# Minibinder against a Rhodobacterales DUF1364 domain-containing protein

Target sequence: MTIFIQNPALLPKVRSRALLDAAKDMPCTLRIASFLPGGKCSPQPTVVPCHIKSVGKGMGSKSSDLHVAAGCQACHDILDWRDKHGAEYIADRYAAALAWQVVNAIYETQHRWVEAGLIEVPGAEILK

Starting binder: MREVRLPDGRTARYIFEGYDENGRPIVKFFRAFDKNGNEIEPKSVSEWRKMKRELIEYLHSLQ

Structure prediction before any mutation:
Amino acid sequence: MTIFIQNPALLPKVRSRALLDAAKDMPCTLRIASFLPGGKCSPQPTVVPCHIKSVGKGMGSKSSDLHVAAGCQACHDILDWRDKHGAEYIADRYAAALAWQVVNAIYETQHRWVEAGLIEVPGAEILK
Amino acid sequence: MREVRLPDGRTARYIFEGYDENGRPIVKFFRAFDKNGNEIEPKSVSEWRKMKRELIEYLHSLQ
């Protein structure tokens, strides 16, 4: 039976310390600091797993560990609006690009977990 | 999308989203253009914030 979910926040969540720990060893997948004038990713080692919020998530509730992007400190601060002015700048000028870059970051993080053997897809082949 | 000519000859384009708690205009997607129509790219986030503040102050003065 296939279940189609309109709100990803309603999906059962995955929690895995191994996935989160492995994300710290990745390069920054977000790279959204580059949208700021003169901006760049933070120097190593600052990469952490950044949980990407989905529509319908309440305040203080983290998304599934499957919906993490490996992100450096500068990008994480923008994503979480701790760098309020940088986040506002990007939202005003690059809203669509920001959304797609976040999606791409999730894709890259998951791909790197598969390559590392932390996510196994039975019967799958990694195509090069 | 709204457009206004600033007193210094620049043109601003923006979306108006109402007023904040102090009665000042809330603007989004702000872009500025010089008198020749070329987009003015801010050199820093601080410069962008200054340009946006100038727009908001001008709009507020018209109310």
């Amino acid at each position: 039976m296939t279940i189609f979910i309109q709100n990803p926040a309603l999906l059962p969540k995955v929690r895995s310390r191994a996935l989160l720990d492995a994300a710290k060893d990745m390069p920054c997948t977000l790279r959204i600091a580059s949208f700021l004038p003169g901006g760049k990713c933070s120097p190593q080692p600052t990469v952490v797993p950044c949980h990407i919020k989905s529509v319908g998530k309440g305040m203080g509730s983290k998304s599934s560990d499957l919906h993490v992007a490996a992100g450096c400190q500068a990008c994480h601060d923008i994503l979480d609006w701790r760098d309020k002015h940088g986040a506002e700048y990007i939202a005003d000028r690059y809203a669509a690009a920001l959304a797609w870059q976040v999606v791409n970051a999730i894709y890259e993080t998951q791909h790197r977990w598969v390559e590392a053997g932390l996510i196994e897809v039975p019967g799958a082949e990694i195509l090069k | 999308m709204r457009e206004v000519r600033l007193p210094d000859g620049r043109t601003a384009r923006y979306i108006f989203e109402g007023y904040d708690e102090n009665g000042r205009p809330i603007v989004k997607f702000f872009r500025a253009f010089d008198k020749n129509g070329n987009e003015i790219e801010p050199k820093s986030v601080s410069e962008w914030r200054k340009m946006k503040r100038e727009l908001i102050e001008y709009l507020h003065s018209l109310q």

All structures here are predicted, and every binding outcome is computed from them rather than measured.

## The binder's helix and third strand

Trial 1, F29N/W48V/R49S, gives a large predicted loss. In the starting binder, Phe29 on the third strand rests against target Asp92 and makes a backbone hydrogen bond to it. On the helix, Trp48 lies across target Glu88, Tyr89 and Asp92, while Arg49 leans on target His85 and hydrogen-bonds to it. The variant has no reliable pose. Smaller side chains probably leave this surface uncovered, though no single mutation can be blamed.

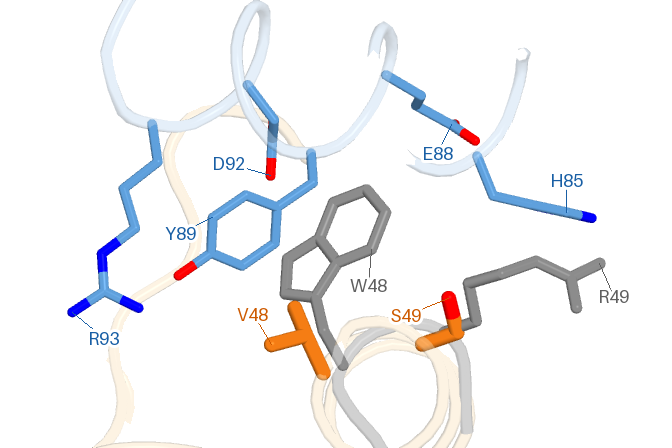
W48V and R49S near target His85, Glu88, Tyr89 and Asp92, with old side chains in gray, new ones in orange and target residues in blue. In every panel, a dashed line is a polar contact in that particular model; the text counts only contacts that most of the models share.

In trial 2, V45D is expected to hurt badly. Val45 on the binder's helix nestles against target His85 and Tyr89, and with aspartate there the complex cannot be modelled with confidence. A charged group likely pays too much to shed its water between those rings.

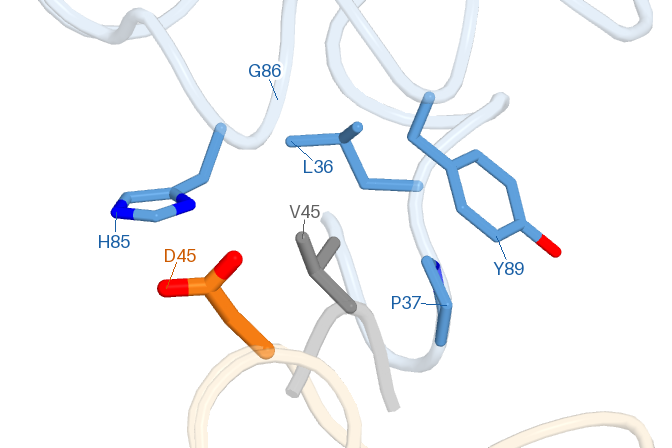
V45D beside target Leu36, Pro37, His85 and Tyr89.

Trial 3, F29L/F30A/H60Y, is predicted to bind far worse. The binder's Phe29 touches target Asp92, Phe30 only grazes Asp92 and Arg93, and His60 on the helix has no consistent target contact. No dependable pose emerges. Trimming neighboring aromatics may unsettle the strand, but the mutations' effects cannot be separated.

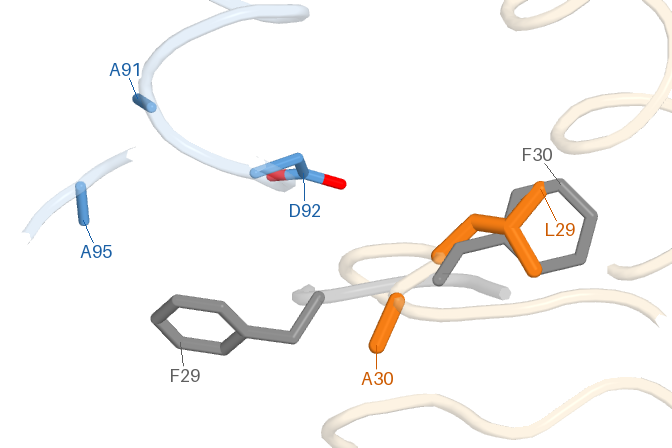
F29L and F30A overlaid on the earlier pose, near target Ala91, Asp92 and Ala95.

## The loop and its neighbors

Trial 4, K43L, brings a predicted gain. Lysine and leucine at this loop position both just brush target Pro37, and elsewhere the binder's Arg31 loses its hydrogen bond to the backbone of target Asp92. These contacts do not explain the gain. Leu43 is carried into the working design.

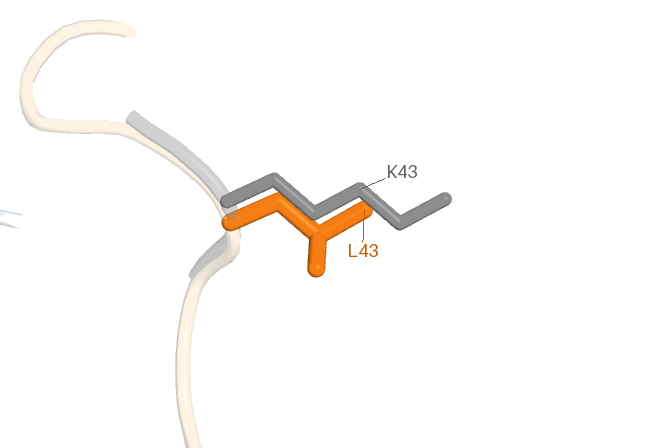
K43L, with no target residue close enough to be drawn.

For R31L/E41D/K52R, trial 5, the predicted loss is large. In the working design, Arg31 sits near the like charge of target Arg93, Glu41 forms a salt bridge with that arginine, and Lys52 pairs with target Glu88 and Asp92. The variant cannot be placed reliably. Leucine should relieve the repulsion and the other mutations preserve charge, so side-chain length and shape may matter, though which mutation is responsible is unknown.

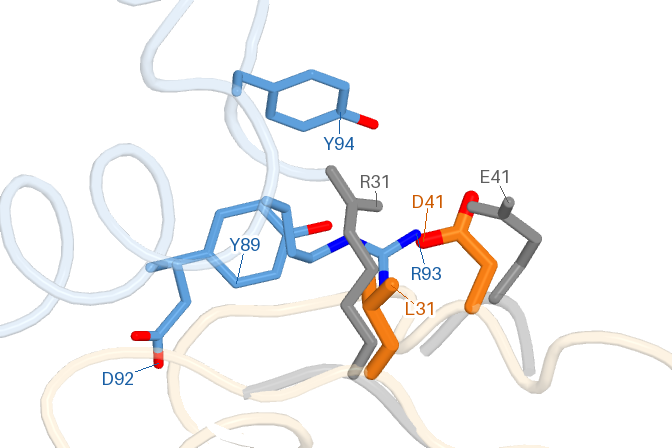
E41D and R31L overlaid on the earlier pose, near target Tyr89, Asp92, Arg93 and Tyr94.

Trial 6, F29L/F30K/P42F, is predicted to bind better. Binder Leu29 keeps the backbone hydrogen bond to target Asp92 but gives up Phe29's contact, which in the working design is with target Ala95. The backbone hydrogen bond at binder position 30 moves from target Asp92 to Arg93. In the loop, Pro42 lay against target Tyr89, whereas Phe42 lies against Arg93. The binder's Lys28 also comes to rest on Asp92, and its Glu41 loses the salt bridge to Arg93.

An aromatic ring is a good partner for arginine's flat, charged end and may make up for that salt bridge, but this trial cannot divide the credit. F29L also appeared in the loss of trial 3, so it needs to be judged with its companions. All three mutations join the working design.

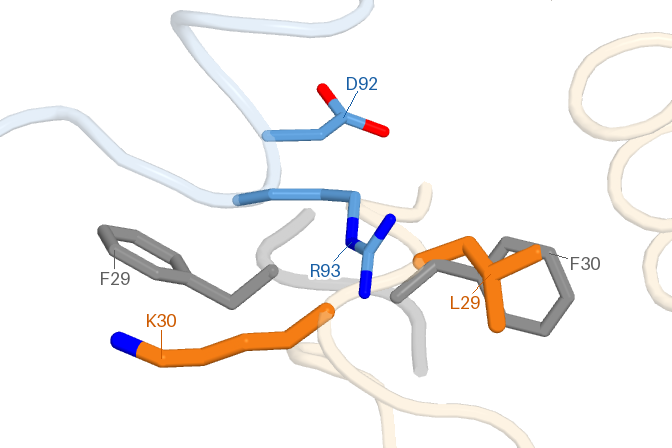
F29L and F30K near target Asp92 and Arg93, with the old binder overlaid on the new pose.

## Around the target's Glu88, Asp92 and Arg93

W48F, in trial 7, is expected to hurt severely. The binder's Trp48 spans target Glu88, Tyr89 and Asp92, and phenylalanine yields no trustworthy pose. An aromatic ring alone is apparently not enough, and the broader indole is probably needed to cover this stretch of target helix.

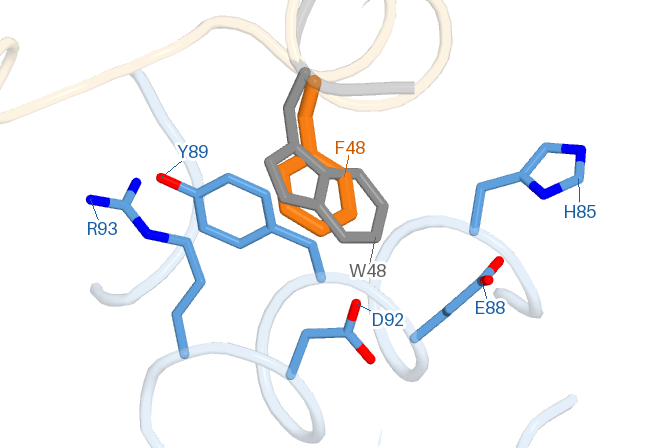
W48F overlaid on the earlier pose, facing target His85, Glu88, Tyr89, Asp92 and Arg93.

Trial 8, E39D, results in a predicted loss. Glu39 in the binder's loop makes only glancing contact with target Arg93, and Asp39 has no stable target contact. The charge is unchanged, so the shorter side chain may simply hold it too far from the arginine.

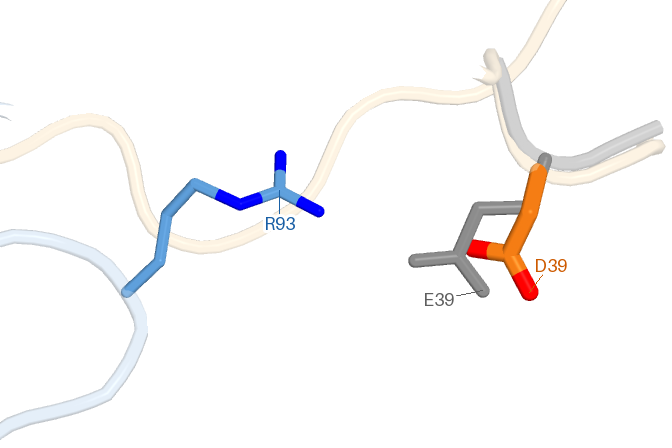
E39D and target Arg93.

With K28V, trial 9 is predicted to bind much worse. Lys28 on the binder's strand lies against target Asp92, and the valine variant finds no convincing pose. Valine generally suits strands, but it lacks both the reach and the positive charge that plausibly make lysine a good neighbor for aspartate.

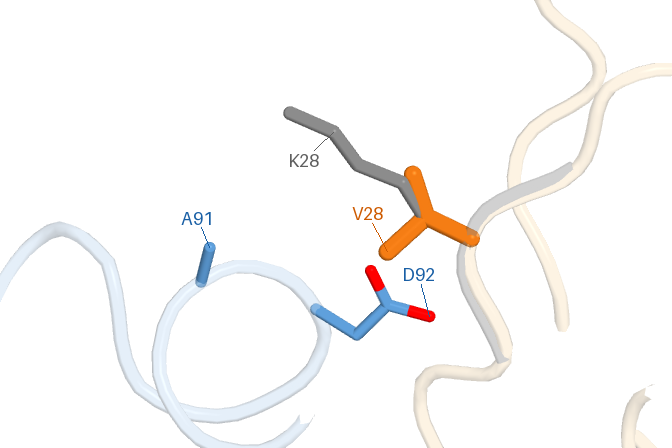
K28V overlaid on the earlier pose, near target Ala91 and Asp92.

Trial 10, L29I/F42K/R49K, shows a large predicted loss. The mutations fall on binder Leu29, whose backbone bonds to target Asp92, on Phe42, which meets target Arg93, and on Arg49, which touches and hydrogen-bonds to target His85. How the variant would dock is uncertain. Lys42 could repel Arg93, and Lys49 lacks arginine's flat hydrogen-bonding group, but neither effect is isolated.

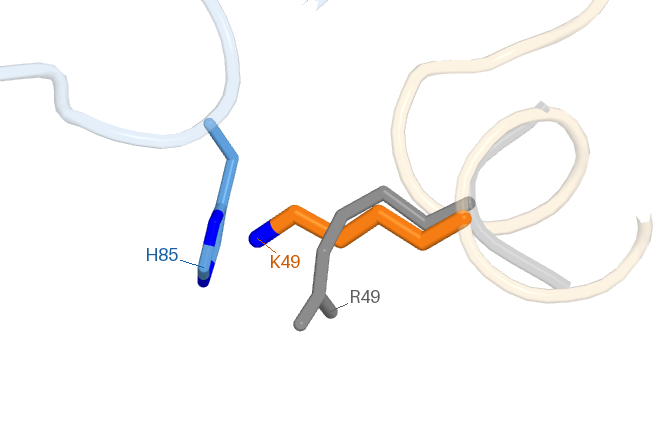
R49K overlaid on the earlier pose, beside target His85.

In trial 11, K52A is expected to hurt greatly. Lys52 on the binder's helix is salt-bridged to target Glu88 and Asp92, and with alanine no clear pose remains. The likely cause is that this acidic patch loses its countercharge.

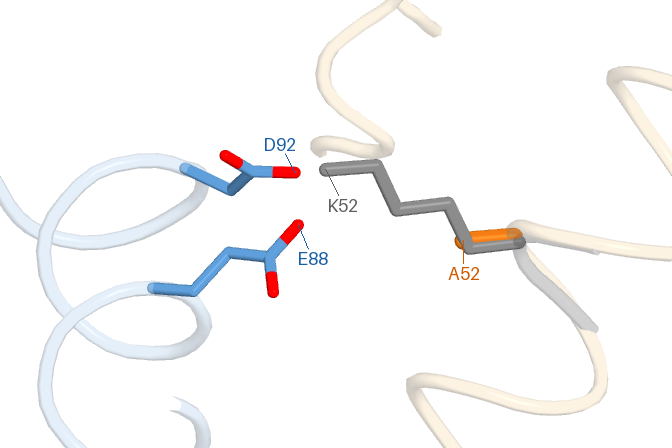
K52A overlaid on the earlier pose, opposite target Glu88 and Asp92.

Trial 12, F42P, is predicted to bind far worse. Restoring the starting proline removes the ring that rests on target Arg93, and the binder can no longer be positioned with confidence. This isolates one mutation from trial 6: with Leu29 and Lys30 present, Phe42 matters, probably through that arginine contact. Whether it would help on its own in the earlier design is untested.

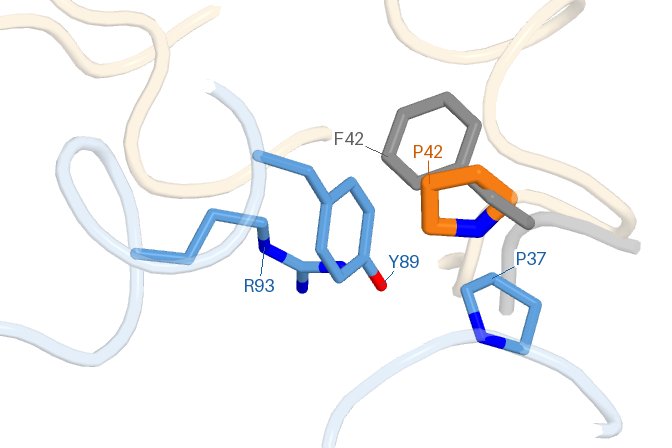
F42P overlaid on the earlier pose, near target Pro37, Tyr89 and Arg93.

E39L, trial 13, produces a steep predicted loss. The binder's Glu39 only skims target Arg93, yet the leucine variant has no reliable pose. So faint a contact hardly explains the size of the effect. Together with the milder loss for aspartate, the result suggests that both negative charge and length count here.

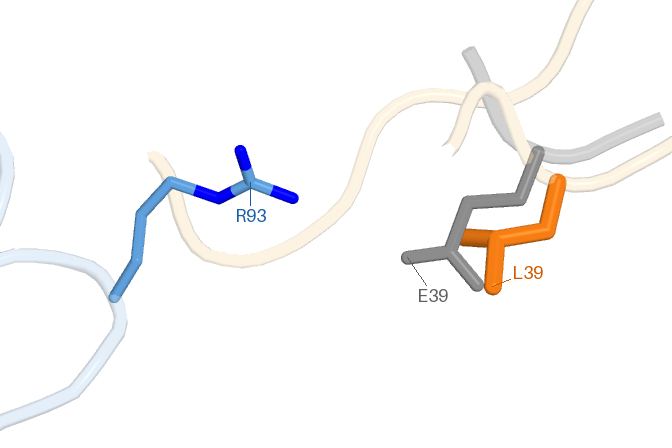
E39L overlaid on the earlier pose, near target Arg93.

Trial 14, K52E, is also expected to hurt badly. Glutamate replaces the binder lysine that pairs with target Glu88 and Asp92, and no credible pose results. Acid facing acid should repel, but since alanine also gives a large loss, losing the positive charge may be explanation enough.

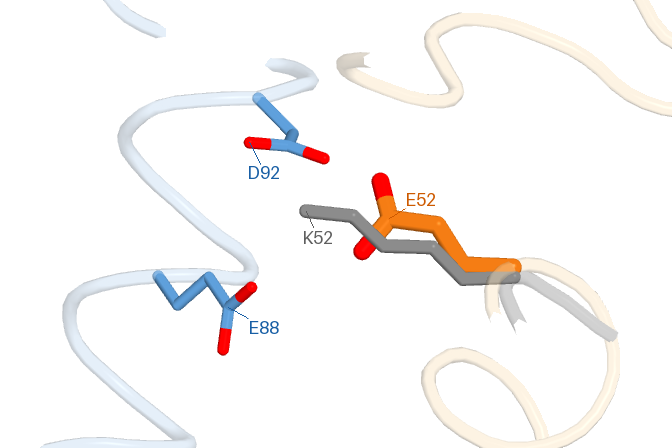
K52E overlaid on the earlier pose, opposite target Glu88 and Asp92.

## The loop near the target's Pro37, the strand and the helix

Trial 15, L43E, gives a predicted gain. Like leucine before it, the binder's Glu43 is only in marginal contact with target Pro37, so the contacts offer no explanation. The progression from lysine to leucine to glutamate would fit a preference for more negative charge here, but that is an inference. Glu43 is kept in the working design.

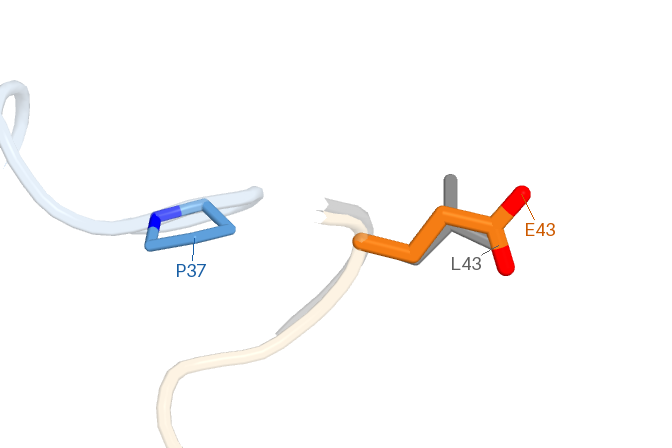
L43E beside target Pro37.

Trial 16, K28M/S44T/R49A, is predicted to bind much worse. Before mutation, binder Lys28 rests on target Asp92, Ser44 in the loop grazes target Pro37, and Arg49 lies against target His85 with a hydrogen bond. Afterwards the pose is uncertain. Methionine keeps roughly lysine's length without its charge, and alanine is probably too short to reach His85. Either could contribute, and a role for Thr44 cannot be excluded.

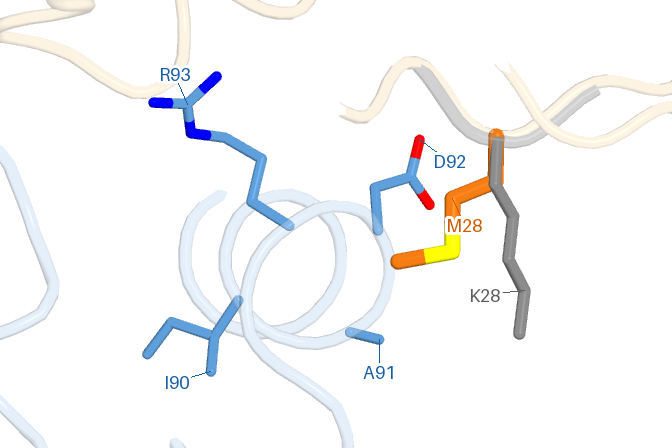
K28M overlaid on the earlier pose, near target Ile90, Ala91, Asp92 and Arg93.

## What the target wants from a binder

The best design comes from trial 15 and carries F29L/F30K/P42F/K43E relative to the start. It is predicted to bind far better than the starting binder, and its interface is modelled with confidence.

Final binder: MREVRLPDGRTARYIFEGYDENGRPIVKLKRAFDKNGNEIEFESVSEWRKMKRELIEYLHSLQ

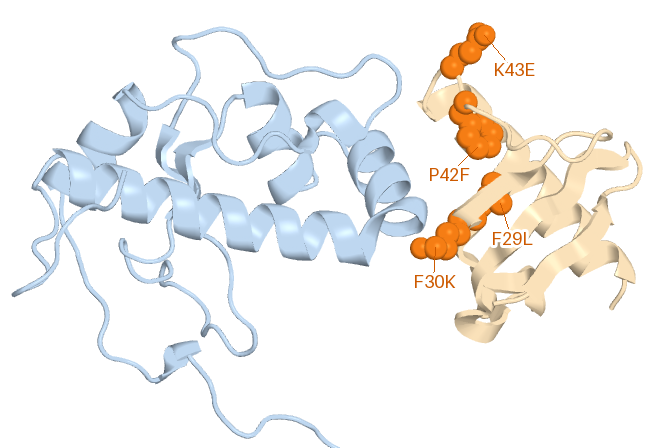
The whole final complex, with the target in pale blue, the binder in pale orange and side chains that differ from the start as orange spheres.

The predictions favor a binder that covers the target's helical stretch from His85 to Arg93. On the binder's helix, they favor nonpolar Val45 against target His85 and Tyr89, broad Trp48 across target Glu88, Tyr89 and Asp92, and positive Lys52 between the acids. Arg49 at target His85 also looks worth keeping: every variant that replaces it is predicted to bind far worse, although each carries other mutations.

On the strand, the predictions favor long, positive Lys28 beside target Asp92. Leu29 and Lys30 hydrogen-bond through the backbone to target Asp92 and Arg93, and their side-chain preferences are not isolated. In the loop, aromatic Phe42 is favored against target Arg93, with glutamate at binder positions 39 and 43 despite their faint contacts.

The predictions argue against aspartate at binder position 45, a smaller ring at 48, a neutral stub or an acid at 52, valine at 28, and a return to proline at 42. They also disfavor shortening or neutralizing Glu39, so even conservative mutations and lightly touching residues deserve caution against this target.